# Side-chain replacements in an antibody Fv directed at a DUF2158 protein

The target is the DUF2158 domain-containing protein of *Hymenobacter montanus*: MTMFAVGDTVKLKSGSPVMTVAEVEGDEVVCIWFDKSQQNKQRFPAATLIKNKPRTGSSTIVPIRPPSRHSY

The starting Fv, numbered sequentially along each chain, is: VH: EVQLVESGGGLVQPGGSLKLSCAASGFTISNSLVHWVRQASGKGLEWVGRIRTKVMDYATAYAASMRGRLTISRDDSKNTAFLQMNSLKSDDTAMYYCVIRNGPKFDQWGQGTLVTVSS VL: DIVMTQSPLSLSVTPGEPASISCRSSQSLLGSIGVSLLEWYLQKPGQSPQPLIYLASNRFSGVPDRFSGSGSGTDFTLKIIRVEAEDAGTYYCMQSLRLPRTFGQGTRLEIK

The predicted pose of the binder on its target:
Amino acid sequence: MTMFAVGDTVKLKSGSPVMTVAEVEGDEVVCIWFDKSQQNKQRFPAATLIKNKPRTGSSTIVPIRPPSRHSY
Amino acid sequence: EVQLVESGGGLVQPGGSLKLSCAASGFTISNSLVHWVRQASGKGLEWVGRIRTKVMDYATAYAASMRGRLTISRDDSKNTAFLQMNSLKSDDTAMYYCVIRNGPKFDQWGQGTLVTVSS
Amino acid sequence: DIVMTQSPLSLSVTPGEPASISCRSSQSLLGSIGVSLLEWYLQKPGQSPQPLIYLASNRFSGVPDRFSGSGSGTDFTLKIIRVEAEDAGTYYCMQSLRLPRTFGQGTRLEIK
């Protein structure tokens, strides 16, 4: 069962750019991503998302901002 | 050390106003929702409202019983959230807690600050 | 508003014995991924509430494994396998599916 946290990298199960989780409230997950330097945001039901898994050999991923982890 | 500390409570007359603060140390709140929850003496817990992050334009929501009398705000550069209460009534007397929530996993409560509304 | 109803409202338990607390919601708490958005809290005397369980059955970090949550939809249970003296306090369930967030009325646990 997938649980999402702020800072997770995700994508739509149907395919999408890699997005970053910015908020979670109830069953709603707010994601952000950049397209040609423009920040986009959208709300998704949690069921539509899957955690992103980095591909072997990909070295050009530049994190926008890692999340702060407090007492988890 | 992670701490969340409310302040600004006290004694106020009916019709009065108070501004509560919720200051975080040892972690940052800018990526987290901030909720306010209250508890009258010897009673249960009642959600009062919340403010979203900057990504969601700091959008607020309030309990129906409090709508129109409350304003929740935050200053992420001071790592602090606020609860402005106006037109206070005696049944607003309670301990007020701020709660940091970010999805189902993060849940930090402050120690509470007491608001007493009495003539 | 989703009404949360707890039972019993009070119980007294001998150390080492089990305890069980029920929470019922007026509407289903199931989210889109098939988990229920139900949380449990403990408020020890003189303290603020502390989190115990999220998503009905997951323990928060640092919560002893003698605490377990179960249930789905509208019926939920918090169990303590062997109650210890430090478990005394008031237990609350809360739904996090919709605003306003709503709590059960609380269950006071005393240790005898």

All structures and effects described here are predictions from a structural model, plausible but unverified by experiment.

## Heavy G103W

Introduced into the binder, heavy G103W gives a predicted affinity that is essentially conserved. The CDR-H3 glycine only grazes target V24, whereas tryptophan rests against it, and heavy P104 and K105 gain contact with target A5. The added packing brings no evident benefit, so the starting Fv remains the parent sequence.

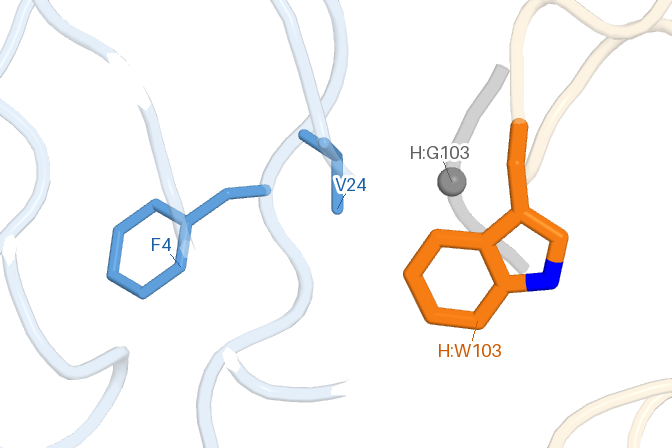
Heavy G103W beside target F4 and V24, with the old side chain in gray, the new one in orange and target residues in blue. Dashes in these pictures mark polar contacts in a single prediction; the description keeps to bonds found in a majority of the models.

## Heavy R52H and light L55Y

The heavy R52H and light L55Y replacements greatly reduce predicted affinity for the target. In the parent sequence, heavy R52 of CDR-H2 forms salt bridges with target E23, E25 and E28, while light L55 lies against target M3. The candidate cannot be placed reliably and is dropped. A short, mostly neutral histidine probably suits the acidic cluster poorly, although the tyrosine may also contribute.

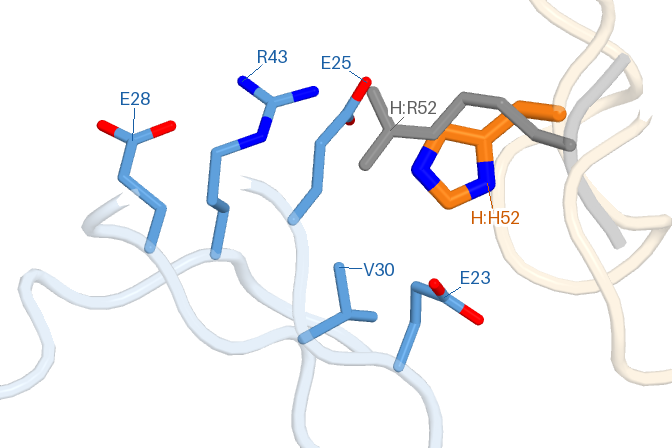
Heavy R52H with target E23, E25, E28, V30 and R43.

## Heavy R50L

Heavy R50L weakens predicted binding. Arginine pairs with target E25, whereas leucine makes no lasting contact with the target. Light R101 forms its own salt bridge to that glutamate, but apparently does not make up the loss, and heavy R50 is retained.

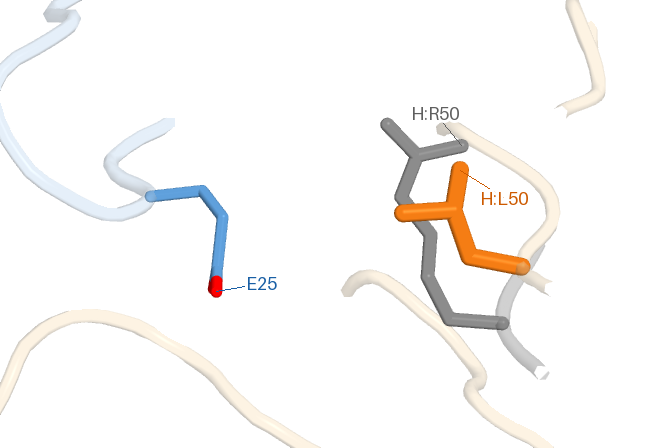
Heavy R50L with target E25.

## Light S96N and R101Y

Light S96N and R101Y, when placed in the parent sequence, leave modelled binding about where it was. Before and after, light position 96 merely brushes target G26, and light position 101 brushes target E25 and G26. Such marginal contact may explain the tolerance of these CDR-L3 sites. Neither replacement is kept.

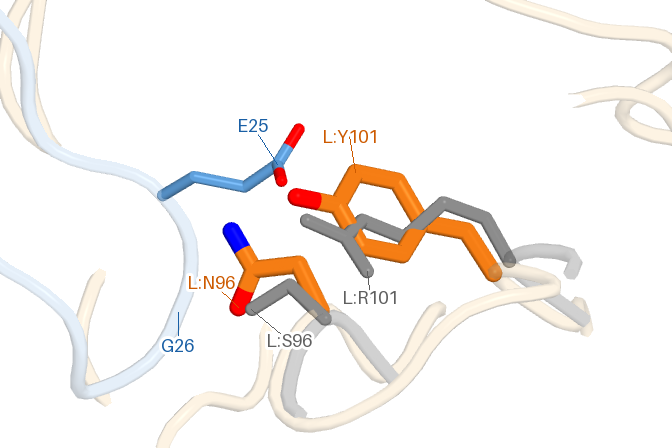
Light R101Y and S96N near target E25 and G26.

## Light I33N

Light I33N is worth a look, because it improves predicted binding to the target. The CDR-L1 isoleucine sits against target A46 and A47, while asparagine keeps only the contact with A47, so the contacts do not explain the gain. A polar amide may simply suit the surroundings better. This candidate becomes the parent sequence.

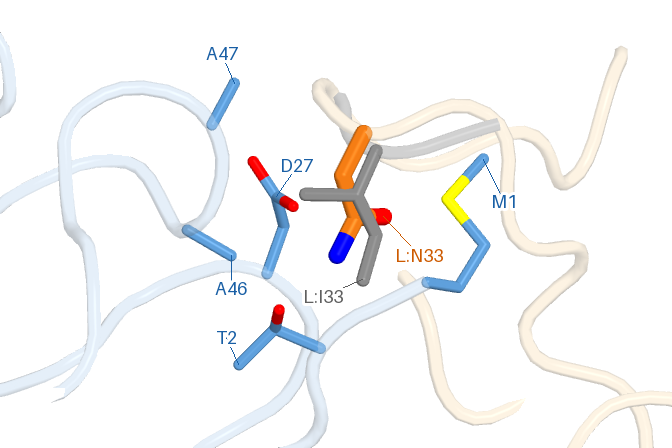
Light I33N with target M1, T2, D27, A46 and A47.

## Light S32A

If the binder is edited by light S32A, it is expected to bind the target less strongly. Serine hydrogen-bonds to target D27 and to the backbone of target A46 and A47. Alanine preserves only the bond from its own backbone to D27, which suggests that the hydroxyl helps fasten CDR-L1 to the target. The serine stays.

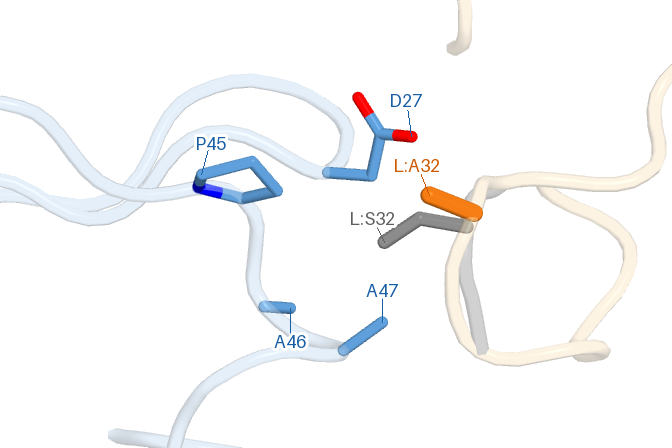
Light S32A with target D27, P45, A46 and A47.

## Heavy L33T and M56R

Introduced together, heavy L33T and M56R give a predicted affinity that is severely compromised. In the parent sequence, heavy L33 lies along target E23 and E25, and heavy M56 nestles against target E23, V30 and R43. The candidate has no dependable binding geometry and is discarded. Threonine may offer too little packing surface, or arginine may be repelled by target R43, but the effects cannot be separated.

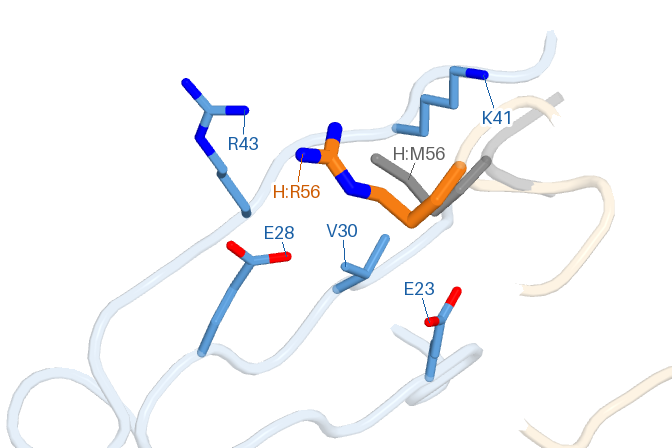
Heavy M56R with target E23, E28, V30, K41 and R43.

## Heavy N102G

The heavy N102G replacement is roughly neutral with respect to predicted affinity. Asparagine leans on target V6, which glycine scarcely reaches, so this contact seems to contribute little. The parent sequence is unchanged.

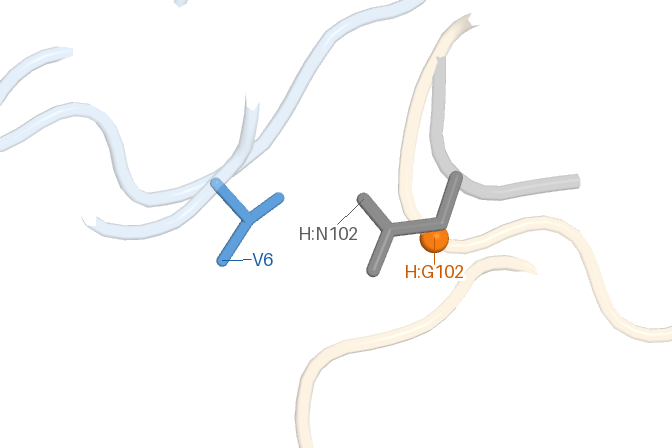
Heavy N102G beside target V6.

## Light G31T and V35N

Light G31T with V35N improves predicted binding. Threonine settles against target D27, which glycine hardly met. Asparagine exchanges the valine's contact with target M1 for a hydrogen bond to the backbone of target T2, and light N33 gains contact with target A46. Either the fuller packing or the new polar bond could account for the improvement, and both replacements enter the parent sequence.

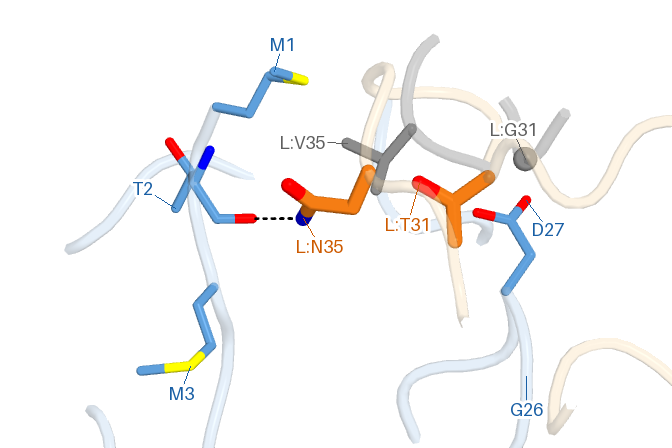
Light V35N and G31T with target M1, T2, M3, G26 and D27.

## Heavy R52D and F106L

Heavy R52D and F106L, when placed in the parent sequence, shift modelled binding very unfavorably. No trustworthy complex emerges, and the candidate is dropped. Aspartate would put a negative charge where arginine paired with target E23, E25 and E28, making repulsion a likely cause. Heavy F106 has no persistent target contact, though replacing it could have an indirect effect.

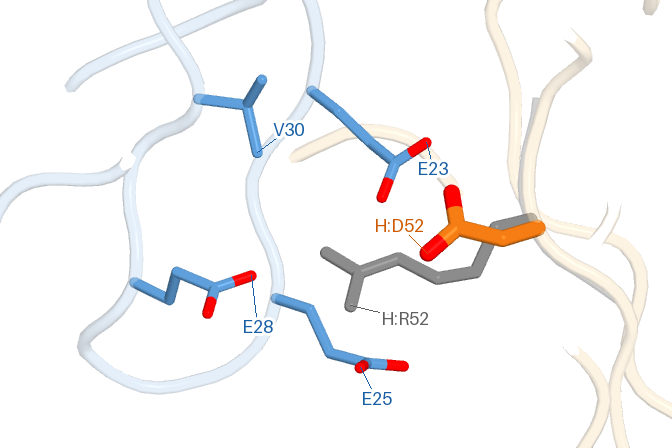
Heavy R52D, laid onto the parent's pose, with target E23, E25, E28 and V30.

## Heavy G103V and light L55V

The pairing of heavy G103V and light L55V merits attention, because it improves computed binding to the target. Heavy V103 meets target V24, where glycine made no stable contact, and heavy P104 gains contact with target A5. Light V55 touches target M3 as leucine did. Tryptophan at heavy position 103 made similar contacts without benefit, so these alone do not explain the gain. Both valines are carried forward, their separate contributions unknown.

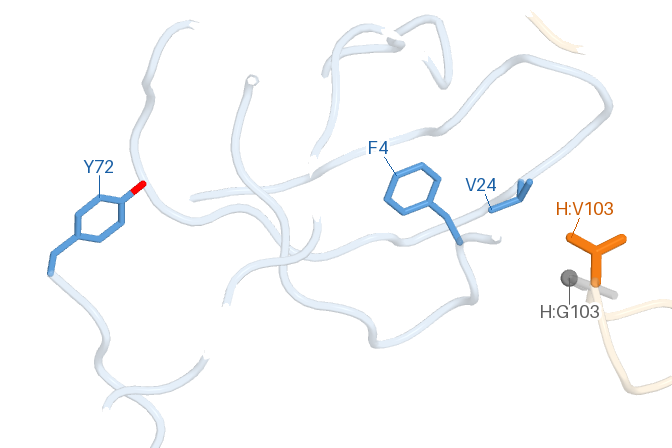
Heavy G103V with target F4, V24 and Y72.

## Heavy R52H and light N35V

If the binder receives heavy R52H and light N35V, it is expected to bind far less strongly. Histidine touches and hydrogen-bonds to target E23, but the arginine's salt bridges disappear. The restored valine keeps contact with target M1 and loses the bond to the target T2 backbone.

The binder also shifts, losing the packing of heavy V55 against target K41 and of light Y54 against target M3, along with the bond from light S32 to target A46. Removing polar anchors from both chains appears to loosen the wider interface, and neither replacement is kept.

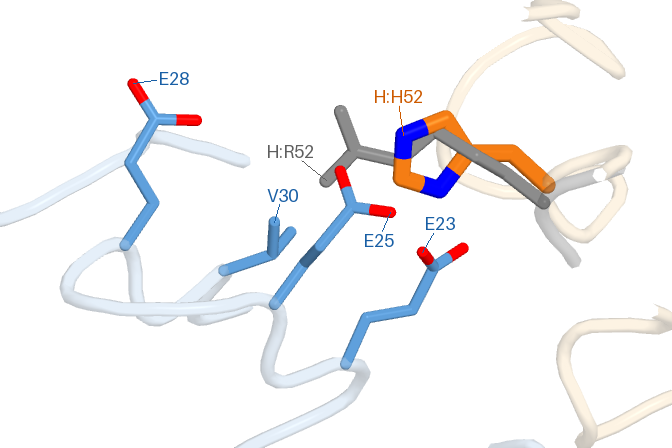
Heavy R52H with target E23, E25, E28 and V30.

## Heavy V103L and light S96A

Introduced into the binder, heavy V103L and light S96A give a predicted affinity that is largely conserved. Leucine gives up the contact with target V24 and only skims target A5, again suggesting that packing on V24 is not decisive. Alanine, like serine, lies at the fringe of target G26. The parent sequence stands.

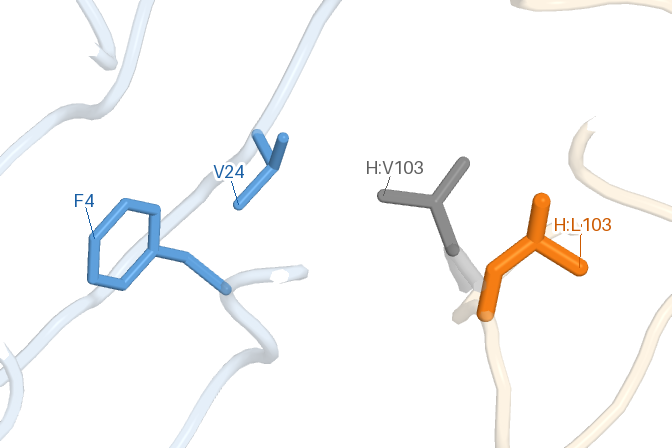
Heavy V103L with target F4 and V24.

## Heavy R52Y and light N35I

The heavy R52Y and light N35I replacements sharply reduce predicted affinity. Tyrosine lies against target E23 and E25 and hydrogen-bonds to the latter, but forms no salt bridges. Isoleucine still contacts target M1 without bonding to target T2, and heavy V55 loses its packing against target K41. Neutral contacts seem a poor substitute for the arginine's charge, although the light-chain change may share responsibility. The candidate is set aside.

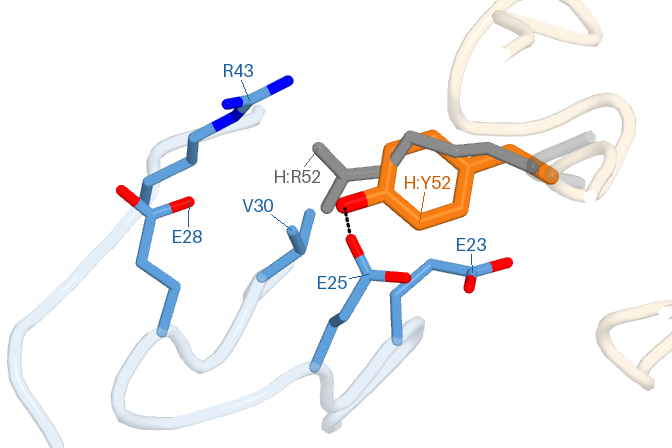
Heavy R52Y with target E23, E25, E28, V30 and R43.

## Heavy R52N and P104K

Heavy R52N with P104K greatly weakens predicted binding. Asparagine removes the charge facing target E23, E25 and E28, while lysine replaces a proline that rests on target M3 and A5. Either loss could matter, but the modelled complex is too uncertain to reveal new contacts. Neither replacement is adopted.

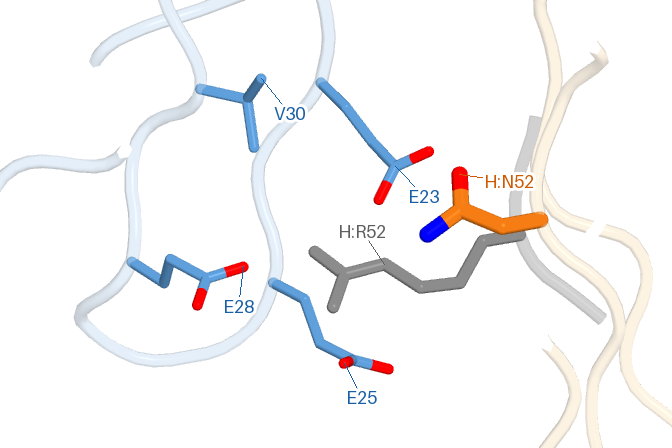
Heavy R52N, laid onto the parent's pose, with target E23, E25, E28 and V30.

## Heavy R52H and light T31Q

Heavy R52H and light T31Q, when placed in the parent sequence, cause a large unfavorable shift in predicted binding. The candidate's position on the target is unresolved, and it is not kept. Glutamine may fit poorly where threonine met target D27, but losing the arginine's salt bridges is the likelier cause, since every candidate lacking heavy R52 fares much worse.

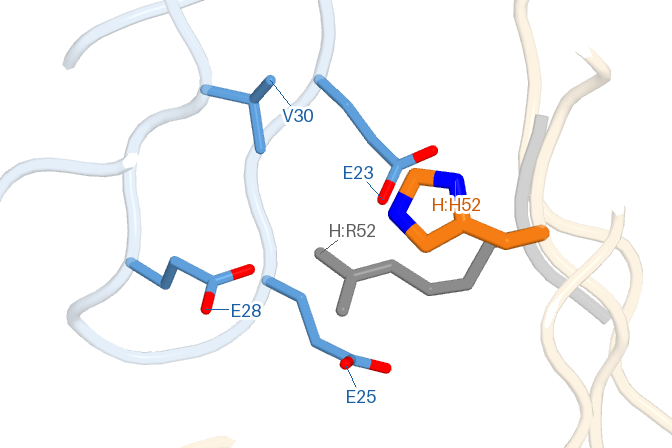
Heavy R52H, laid onto the parent's pose, with target E23, E25, E28 and V30.

## Heavy P104L and light T31V

The pairing of heavy P104L and light T31V merits attention, because it severely impairs computed binding. Leucine keeps the proline's contact with target M3 but loses target A5, while valine touches target D27 as threonine did. Heavy T53 no longer packs against target E23, and light S32 loses its bond to the target A46 backbone. The proline's rigidity or the threonine's hydroxyl may help hold the loops in register, and both residues are retained.

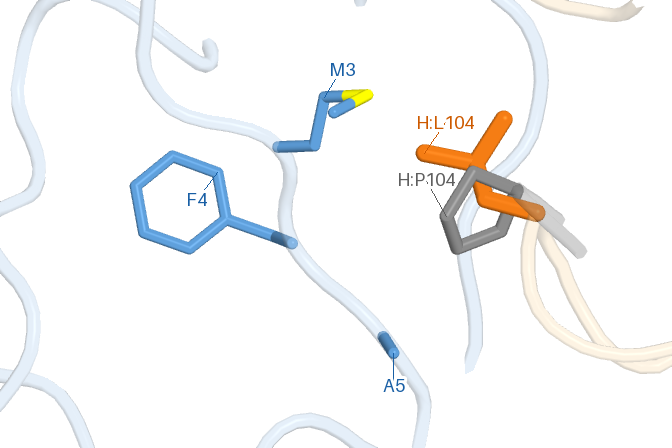
Heavy P104L with target M3, F4 and A5.

## Heavy G103V with light G31T, I33N, V35N and L55V

The best design overall combines these replacements. Its interface is modelled with confidence, and it is predicted to bind far better than the starting Fv.

Its sequence is: VH: EVQLVESGGGLVQPGGSLKLSCAASGFTISNSLVHWVRQASGKGLEWVGRIRTKVMDYATAYAASMRGRLTISRDDSKNTAFLQMNSLKSDDTAMYYCVIRNVPKFDQWGQGTLVTVSS VL: DIVMTQSPLSLSVTPGEPASISCRSSQSLLTSNGNSLLEWYLQKPGQSPQPLIYVASNRFSGVPDRFSGSGSGTDFTLKIIRVEAEDAGTYYCMQSLRLPRTFGQGTRLEIK

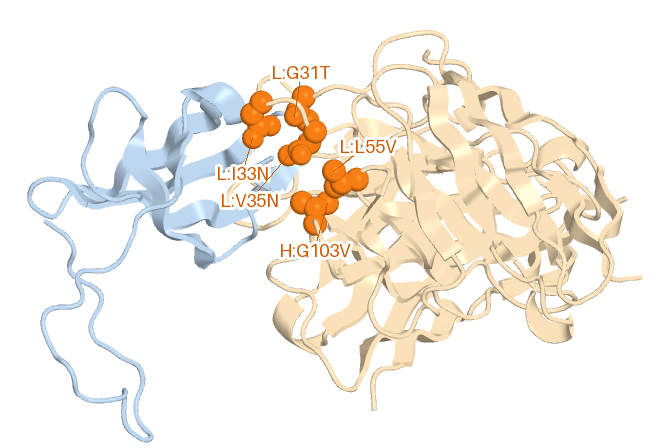
The final complex, with the target in pale blue, the binder in pale orange and side chains that differ from the start as orange spheres.

The predictions favor positive charge against the target's acidic patch: arginine at heavy 52 for target E23, E25 and E28, and at heavy 50 for target E25. Histidine, tyrosine, asparagine and aspartate at heavy 52 all accompany large losses, although always alongside a second replacement. Nearby, the nonpolar heavy L33 and M56 are preferred to a threonine and arginine pair. Heavy T53, V55 and D57 complete this region through target E23, A22 and K41, but their alternatives are untested.

In CDR-L1, the predictions favor compact polar side chains. These are serine at light 32 for target D27 and the backbone of A46 and A47, asparagine at light 33, and the combination of light T31 and N35, facing target D27 and T2 respectively. Around target M3, A5 and V24, they favor modest nonpolar residues, namely heavy P104 and the paired heavy V103 and light V55.

Heavy 102 and light 96 and 101 tolerate the replacements tried, and side chains larger than valine at heavy 103 show no predicted benefit. The changes to avoid are those that remove the arginines facing the acidic patch or strip hydrogen-bonding groups from CDR-L1, and probably those that replace heavy P104.